# Nanobody variants against an Xcc1710-like protein

A glutamate on a strand of the target, an Xcc1710-like domain-containing protein from Pseudomonadota, placed a negative charge among the site's hydrophobic side chains. The starting nanobody met it with hydrogen bonds and a salt bridge.

Target sequence: MKLQPDKFDVQTISGYGPGWIGLDGEKITTSLVVGSRGQRFDWECARYSELSAAHFARLVDSGPELVLFGSGDRLRFPQPAWLQALVERRIGIETMDTAAACRTYNILAGEGRHVVAALLLESP

Starting nanobody: QLQLVESGGGLVQAGGSLRLSCTASGSTLNMGWFRQGPGKEREFVAYILVGAGTTYYADSVKGRFTISRDNAKNTLYLQMNSLKSEDTAVYYCAARDLRNFLLFVWGKGTRVTVSS

Backbone model:
């Protein structure tokens, strides 16, 4: 599925499908963090069971108003213990499947909101 | 402060139906239903996203429960059909507050008892 960016020069997800996310003409097949203020890095997790407070703590450095957690191919809420850094910084989090998170990120980023999407792509 | 008020719980025979409602006092983002059975931890039941209205269900209720939302009335619904004794629980409405994204805001719950 291919999405078109808004008129504003903000980082947007160009496409997505099973096991992949498109960003800046590149097909990314590992879990990804992408932010509306230019943040982009490997999330360094291949399964929901590997997630930890440390993974979520990496999401707060840029000070987003909202974190979108794409929990893979189905909805899985984060464990409360993982969210300490977000709680301390009063940063919100919403959970959805990864495809929905890509769509929601593009909408909010296109509206000028400071959002970070943490997008789980699980691998065998 | 965002407040959520559930209603519609009660005693129902197995195989029956109930419809739960949850009215929010202010603007919300995503909303959902959770439940807590006797001696169990609170568990996810259903969730609906704002906007396109994408819905999610726990495996145990798929095909029997339907979540929906009337944005004009600020009201969330859960239609529960083909009820089983295992569905006996206190059902809680949950929502994200537009002014505080951090945690769910919870209602006080409404009790559903399914008798055989």
């Amino acid at each position: 599925m291919k999405l078109q960016p808004d008129k504003f020069d903000v980082q947007t997800i160009s496409g997505y499908g099973p096991g992949w996310i498109g960003l800046d003409g590149e097909k990314i097949t590992t879990s990804l963090v992408v932010g509306s203020r230019g943040q982009r890095f490997d999330w360094e997790c291949a399964r929901y069971s590997e997630l930890s407070a440390a993974h979520f703590a990496r999401l707060v450095d840029s000070g987003p108003e909202l974190v979108l957690f794409g929990s893979g191919d189905r909805l899985r809420f984060p464990q409360p213990a993982w969210l300490q850094a977000l709680v301390e910084r009063r940063i919100g989090i919403e959970t959805m499947d990864t495809a929905a998170a890509c769509r929601t990120y593009n909408i909010l980023a296109g509206e000028g909101r400071h959002v970070v999407a943490a997008l789980l792509l699980e691998s065998p | 402060q965002l407040q959520l008020v559930e209603s519609g719980g009660g005693l129902v025979q197995a195989g029956g139906s109930l419809r739960l409602s949850c009215t929010a006092s202010g603007s919300t983002l995503n909303m959902g239903w959770f439940r807590q059975g006797p001696g169990k931890e609170r568990e996810f039941v259903a969730y609906i996203l704002v906007g396109a209205g994408t819905t999610y269900y726990a495996d145990s209720v798929k095909g029997r429960f339907t979540i929906s939302r009337d944005n004009a009335k600020n009201t969330l619904y859960l239609q529960m059909n083909s009820l089983k004794s295992e569905d006996t629980a206190v059902y809680y409405c949950a929502a994200r507050d537009l002014r505080n994204f951090l945690l769910f805001v919870w209602g006080k719950g409404t009790r559903v008892t399914v008798s055989s």

All structures and binding outcomes here were computed, with no measurements behind them. Numbering is sequential along each chain and follows no antibody scheme.

## Design 1: Tyr56His, Arg96Phe, Phe101Tyr

With Tyr56His, Arg96Phe and Phe101Tyr in place, the binder was predicted to fall far short of the start, and no reliable pose emerged. Binder Tyr56 had hydrogen-bonded to target Asp97, while binder Arg96 had paired with target Glu94. Phenylalanine cannot form that salt bridge, although no replacement was tested alone.

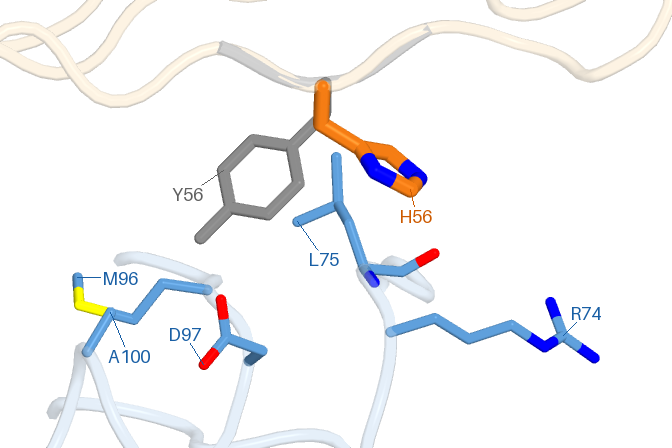
Tyr56His overlaid on the earlier pose, with the old side chain gray, the new one orange and target residues, including Leu75, Met96 and Asp97, blue. The close-ups each come from a single predicted structure, whose polar contacts are dashed; the text counts only contacts that most of the models share.

## Design 2: Phe101His

With Phe101His, predicted affinity stayed about where it was, so the start remained the running best. Phenylalanine had rested on target Leu66 and Gly92, whereas histidine only grazed Gly92. Binder Leu102 gained packing there, perhaps compensating.

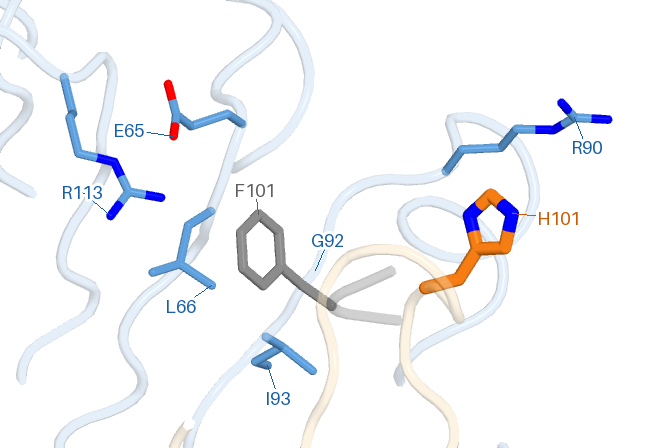
Phe101His beside target Leu66, Gly92 and Ile93.

## Design 3: Ala52Ile, Phe101Leu

Computed affinity after Ala52Ile and Phe101Leu stood above that of the running best, and both were kept. Binder Ile52 reached Ala100 on a target helix, where alanine had made no lasting contact. Binder Leu101 only brushed target Gly92 and Ile93, but its neighbour Leu102 gained packing on Ile93. Either hydrophobic gain could have helped.

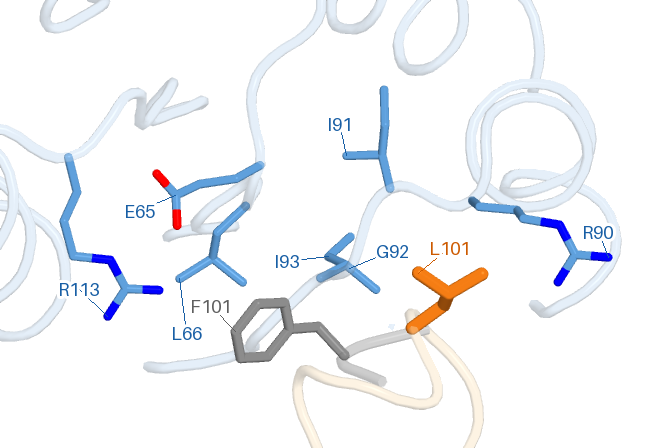
Phe101Leu near target Leu66, Gly92 and Ile93.

## Design 4: Leu49Trp

The modelled interaction between the target and the Leu49Trp variant suffered badly. Leucine had lain against target Met96, and with tryptophan the binder could not be placed confidently. The large indole probably did not fit.

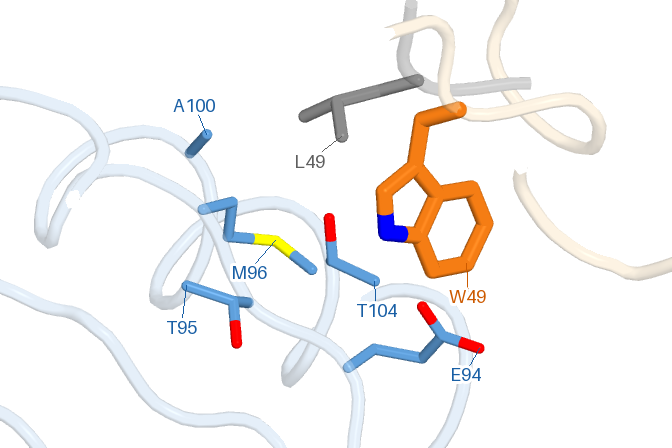
Leu49Trp beside target Glu94, Met96 and Thr104.

## Design 5: Thr54Ile, Leu101Phe

With Thr54Ile and Leu101Phe, binding was predicted to be strongly disfavoured, and the pose was uncertain. Binder Thr54 had skimmed target Asp97 and Arg103, charged surroundings that may suit isoleucine poorly. Binder Phe101 had been tolerated in the start, though not tested alongside Ile52, so the cause remained open.

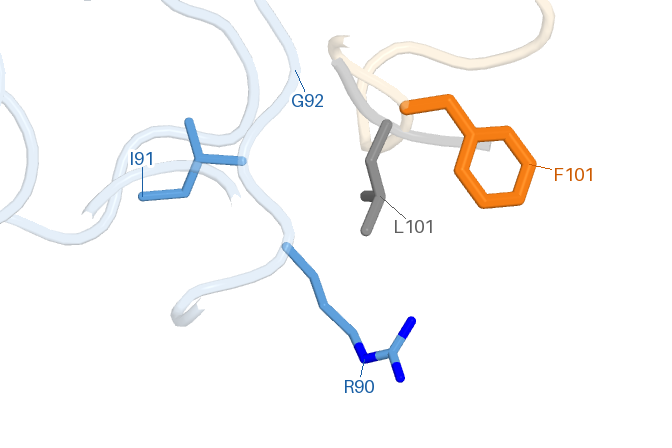
Leu101Phe overlaid on the earlier pose, near target Arg90, Ile91 and Gly92.

## Design 6: Leu29Arg, Leu49Trp, Phe104Val

The binder bearing Leu29Arg, Leu49Trp and Phe104Val was expected to engage far less tightly than the running best. The original residues had touched target Glu94, Met96 and Phe77 respectively, and no dependable pose remained. Leu49Trp, already damaging alone, could have sufficed.

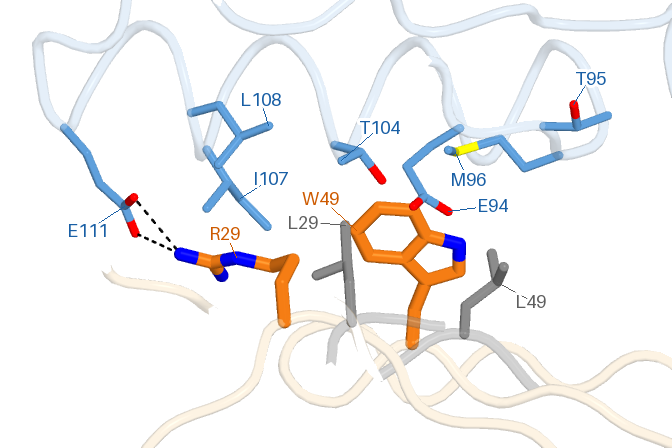
Leu49Trp and Leu29Arg with target Glu94, Met96 and Leu108.

## Design 7: Tyr56Lys, Leu101Glu, Leu102Trp

With Tyr56Lys, Leu101Glu and Leu102Trp in place, the binder greatly underperformed the running best in prediction and lacked a convincing pose. It gave up the ring that had covered target Leu75, Met96 and Asp97. Tryptophan may also have crowded the hydrophobic patch around target Val87, where binder Leu102 had sat.

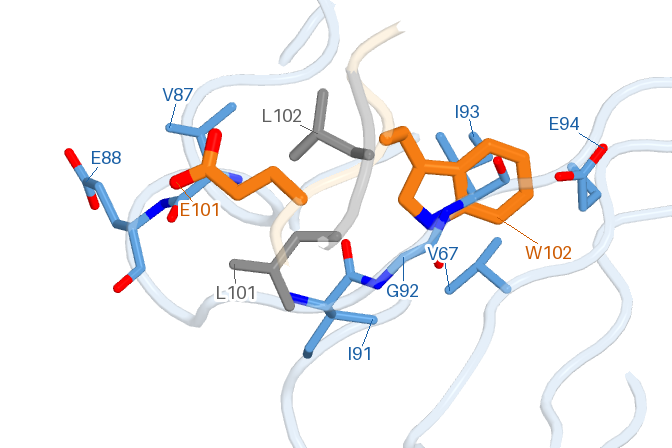
Leu102Trp and Leu101Glu overlaid on the earlier pose, by target Val87, Gly92 and Ile93.

## Design 8: Leu29Ile

With Leu29Ile, computed affinity hardly moved, and leucine stayed. Isoleucine lost the packing against target Glu94, suggesting that this contact contributed little.

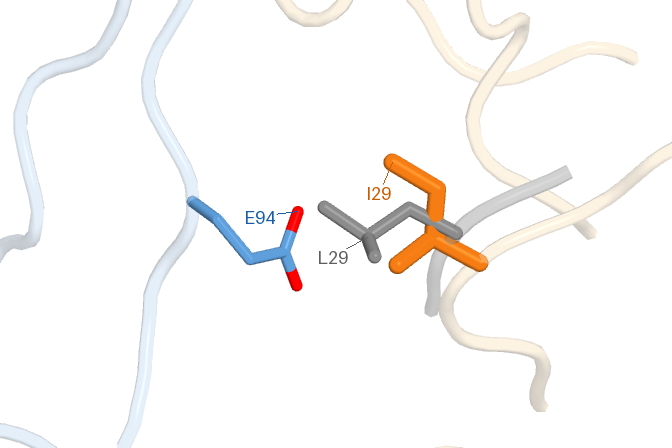
Leu29Ile next to target Glu94.

## Design 9: Leu29His, Leu49Phe, Leu102Tyr

Predicted affinity after Leu29His, Leu49Phe and Leu102Tyr stood far below that of the running best. Rings replaced leucines that had contacted target Glu94, Met96 and the Val87 patch, leaving no trustworthy pose. Crowding at binder position 49 would fit design 4, but was not isolated here.

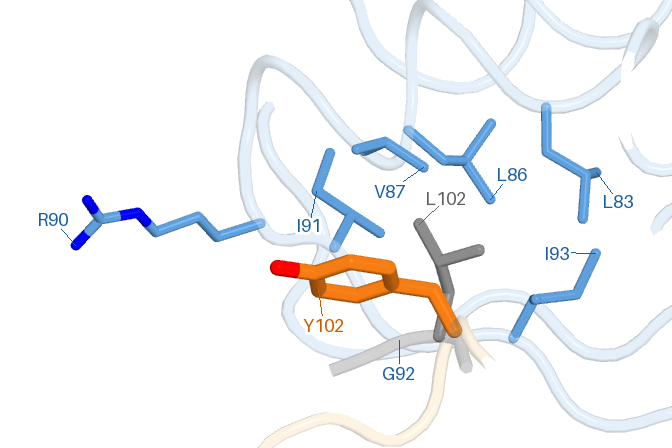
Leu102Tyr near target Leu83, Leu86 and Val87.

## Design 10: Gly51Val, Leu101Ala

The modelled interaction with the Gly51Val, Leu101Ala variant benefited greatly, making it the running best. Glycine had made no steady contact, whereas valine lay against the target's helical Thr104 and Ile107. Binder Ala101, like the leucine before it, scarcely met the target. The added nonpolar contact was the likelier cause, though the replacements were not separated.

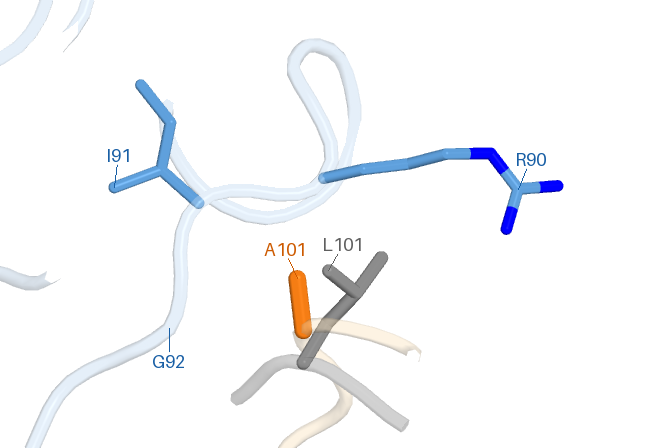
Leu101Ala beside target Arg90, Ile91 and Gly92.

## Design 11: Arg96Lys

With Arg96Lys, binding was predicted to be favoured, and lysine was carried forward. It kept the hydrogen bond to the target Ile93 backbone but lost the salt bridge to target Glu94. The backbone of binder Asn30 gained a hydrogen bond to that glutamate, which may have offset the loss.

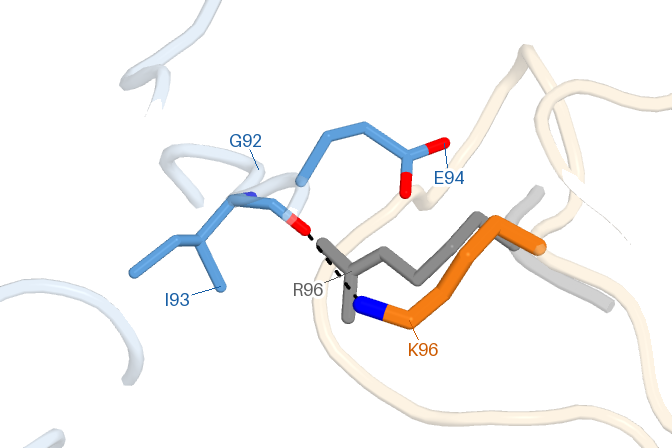
Arg96Lys alongside target Gly92, Ile93 and Glu94.

## Design 12: Leu29Lys, Asn30Phe, Tyr47His

The binder bearing Leu29Lys, Asn30Phe and Tyr47His was computed to hold the target far less tightly than the running best did. Binder positions 30 and 47 both lost their hydrogen bonds to target Glu94, and binder Lys29 brought a like charge near target Arg113. A carboxylate deprived of partners and the added repulsion were both plausible costs.

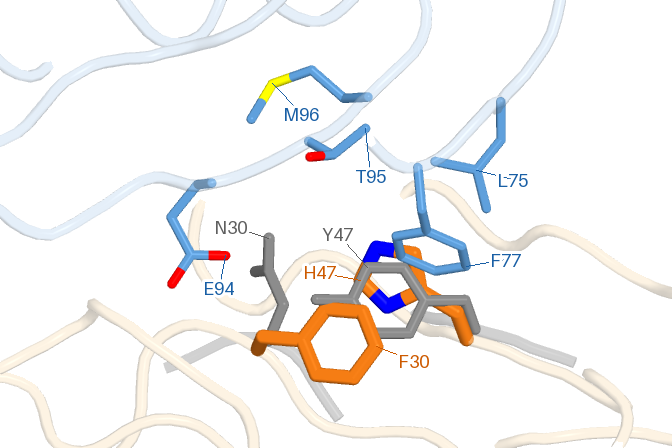
Tyr47His and Asn30Phe with target Leu75, Phe77 and Glu94.

## Design 13: Asn30Ser

With Asn30Ser in place, the binder was predicted to outbind the running best, and serine was retained. It still hydrogen-bonded to target Glu94, while binder Tyr47 and Leu49 gained packing on that residue and binder Lys96 lost it. Binder Leu29 also reached target Leu66. The smaller donor perhaps let its neighbours settle closer.

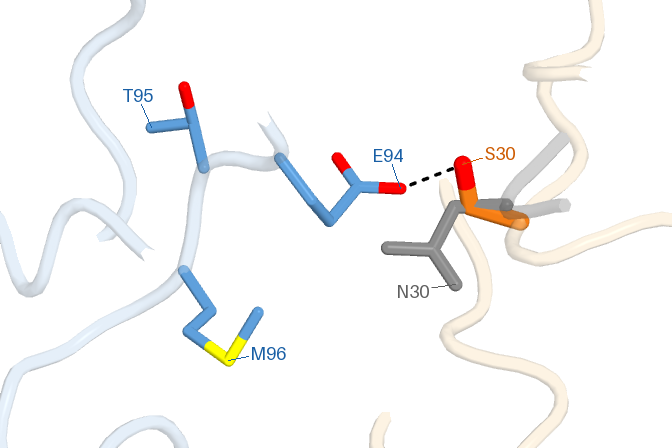
Asn30Ser beside target Glu94, Thr95 and Met96.

## Design 14: Lys96Arg, Ala101Leu

With Lys96Arg and Ala101Leu, predicted affinity fell sharply. Arginine restored the salt bridge to target Glu94. Leucine contacted target Leu66 and Gly92 but lost a backbone hydrogen bond that alanine had by then formed with target Ile93. These contacts did not readily explain so large a drop.

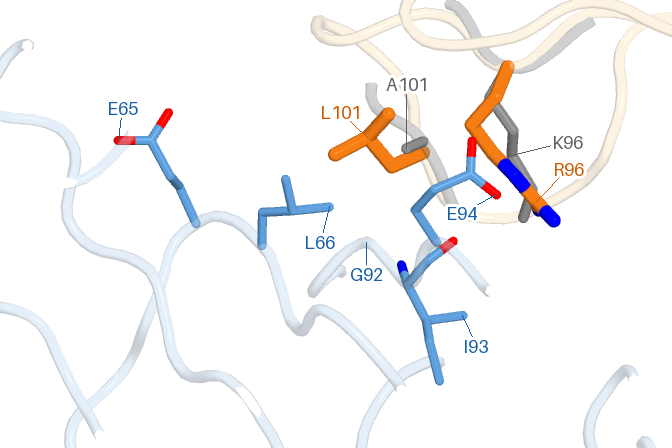
Ala101Leu and Lys96Arg near target Leu66, Ile93 and Glu94.

## Design 15: Lys96Arg, Ala101Leu, Leu102Arg

Modelled affinity after Lys96Arg, Ala101Leu and Leu102Arg stood above that of the running best, and all three were kept. Only Leu102Arg separated this from design 14, so it accounted for the reversal in this background. Leucine had lain on target Leu86 and Val87; arginine instead leaned on target Glu65 and hydrogen-bonded to the target Arg90 backbone.

The binder loop appeared to reseat. Its Leu101 nestled among target Glu65, Leu66, Leu108 and Arg113, and the backbones of its Leu98 and Arg99 bonded to that Arg113. Binder Phe34 and Phe44 lost contact with target Phe77 and Leu75 respectively.

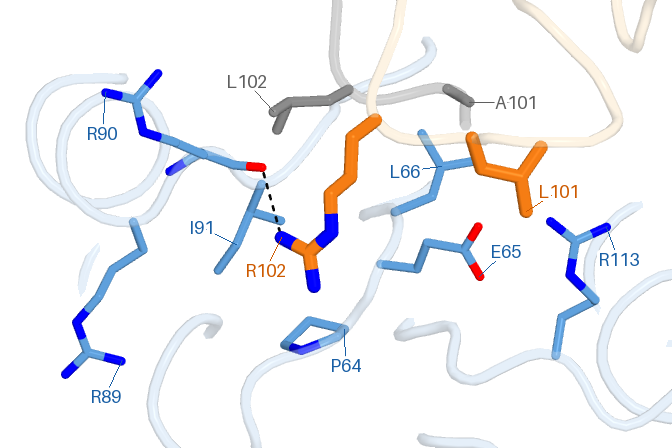
Leu102Arg and Ala101Leu by target Glu65, Arg90 and Arg113, with the old binder overlaid on the new pose.

## Design 16: Leu98Tyr

The computed interaction with the Leu98Tyr variant was essentially unaffected, and leucine remained. Tyrosine preserved the backbone bond to target Arg113. Its added packing on target Leu108 and hydrogen bond to target Glu111 brought no evident benefit.

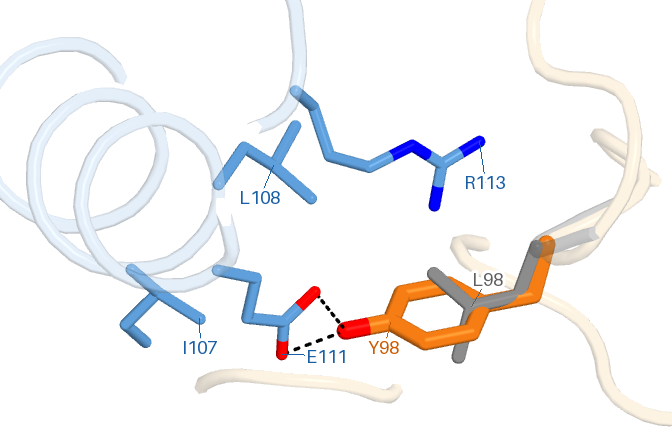
Leu98Tyr with target Leu108, Glu111 and Arg113.

## Design 17: Leu98Ala, Leu103Tyr

With Leu98Ala and Leu103Tyr, binding was expected to be about unchanged, and neither was kept. Binder Ala98 still bonded to target Arg113 through its backbone, which probably explained the position's tolerance. Binder position 103 made no lasting contact before or after.

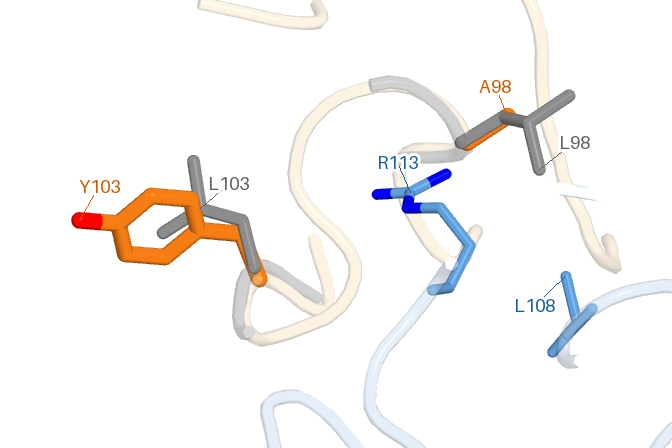
Leu98Ala and Leu103Tyr with target Leu108 and Arg113.

## Design 18: Val50Thr

The binder bearing Val50Thr was predicted to engage about as tightly as the running best, which stayed in place. Neither side chain steadily touched the target, although binder Val51 regained contact with target Ile107.

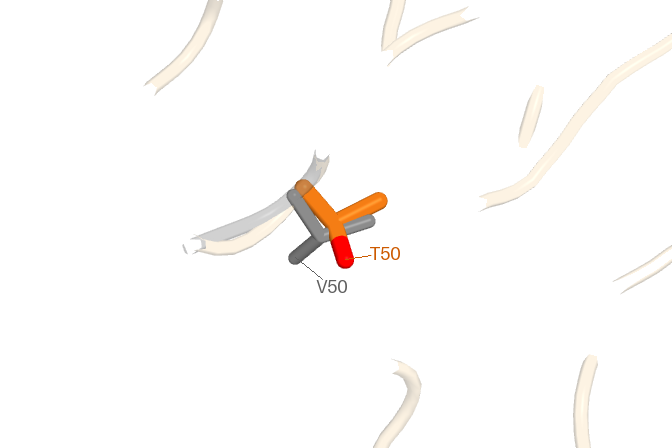
Val50Thr, with no target residue close enough to be drawn.

## What the predictions favoured

Design 15 was best overall, with predicted binding far better than the start's. It differed from the start by Asn30Ser, Gly51Val, Ala52Ile, Phe101Leu and Leu102Arg.

Final sequence: QLQLVESGGGLVQAGGSLRLSCTASGSTLSMGWFRQGPGKEREFVAYILVVIGTTYYADSVKGRFTISRDNAKNTLYLQMNSLKSEDTAVYYCAARDLRNLRLFVWGKGTRVTVSS

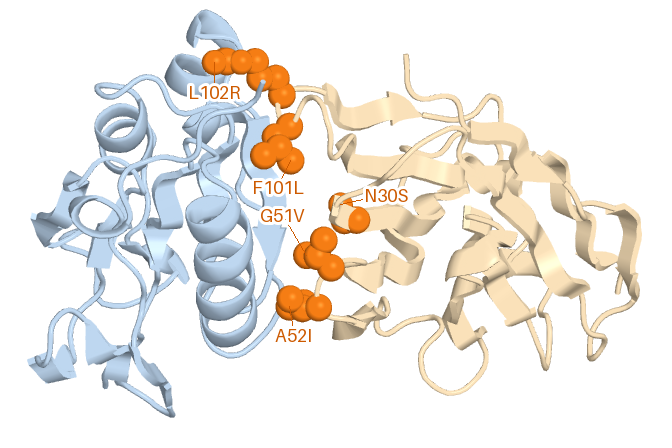
The final complex, with the target pale blue, the binder pale orange and side chains that differ from the start as orange spheres.

The predictions favoured surrounding target Glu94 with polar partners: a small donor at binder position 30, tyrosine at 47 and a basic residue at 96 that also bonded to the target Ile93 backbone. Binder Leu49 and Tyr56 covered target Met96, with the tyrosine also bonding to target Asp97. Branched hydrophobic residues at binder positions 51 and 52, near the target helix, accompanied gains. Late in the series, binder Arg96 and Leu101 were favoured only together with Arg102, with their loop engaging target Glu65 and Arg113.

Binder positions 50, 98 and 103 tolerated the replacements tried. The predictions argued against a bulky ring at binder position 49 and, on evidence from combined replacements only, against removing binder Tyr56 or the hydrogen-bond donors around target Glu94.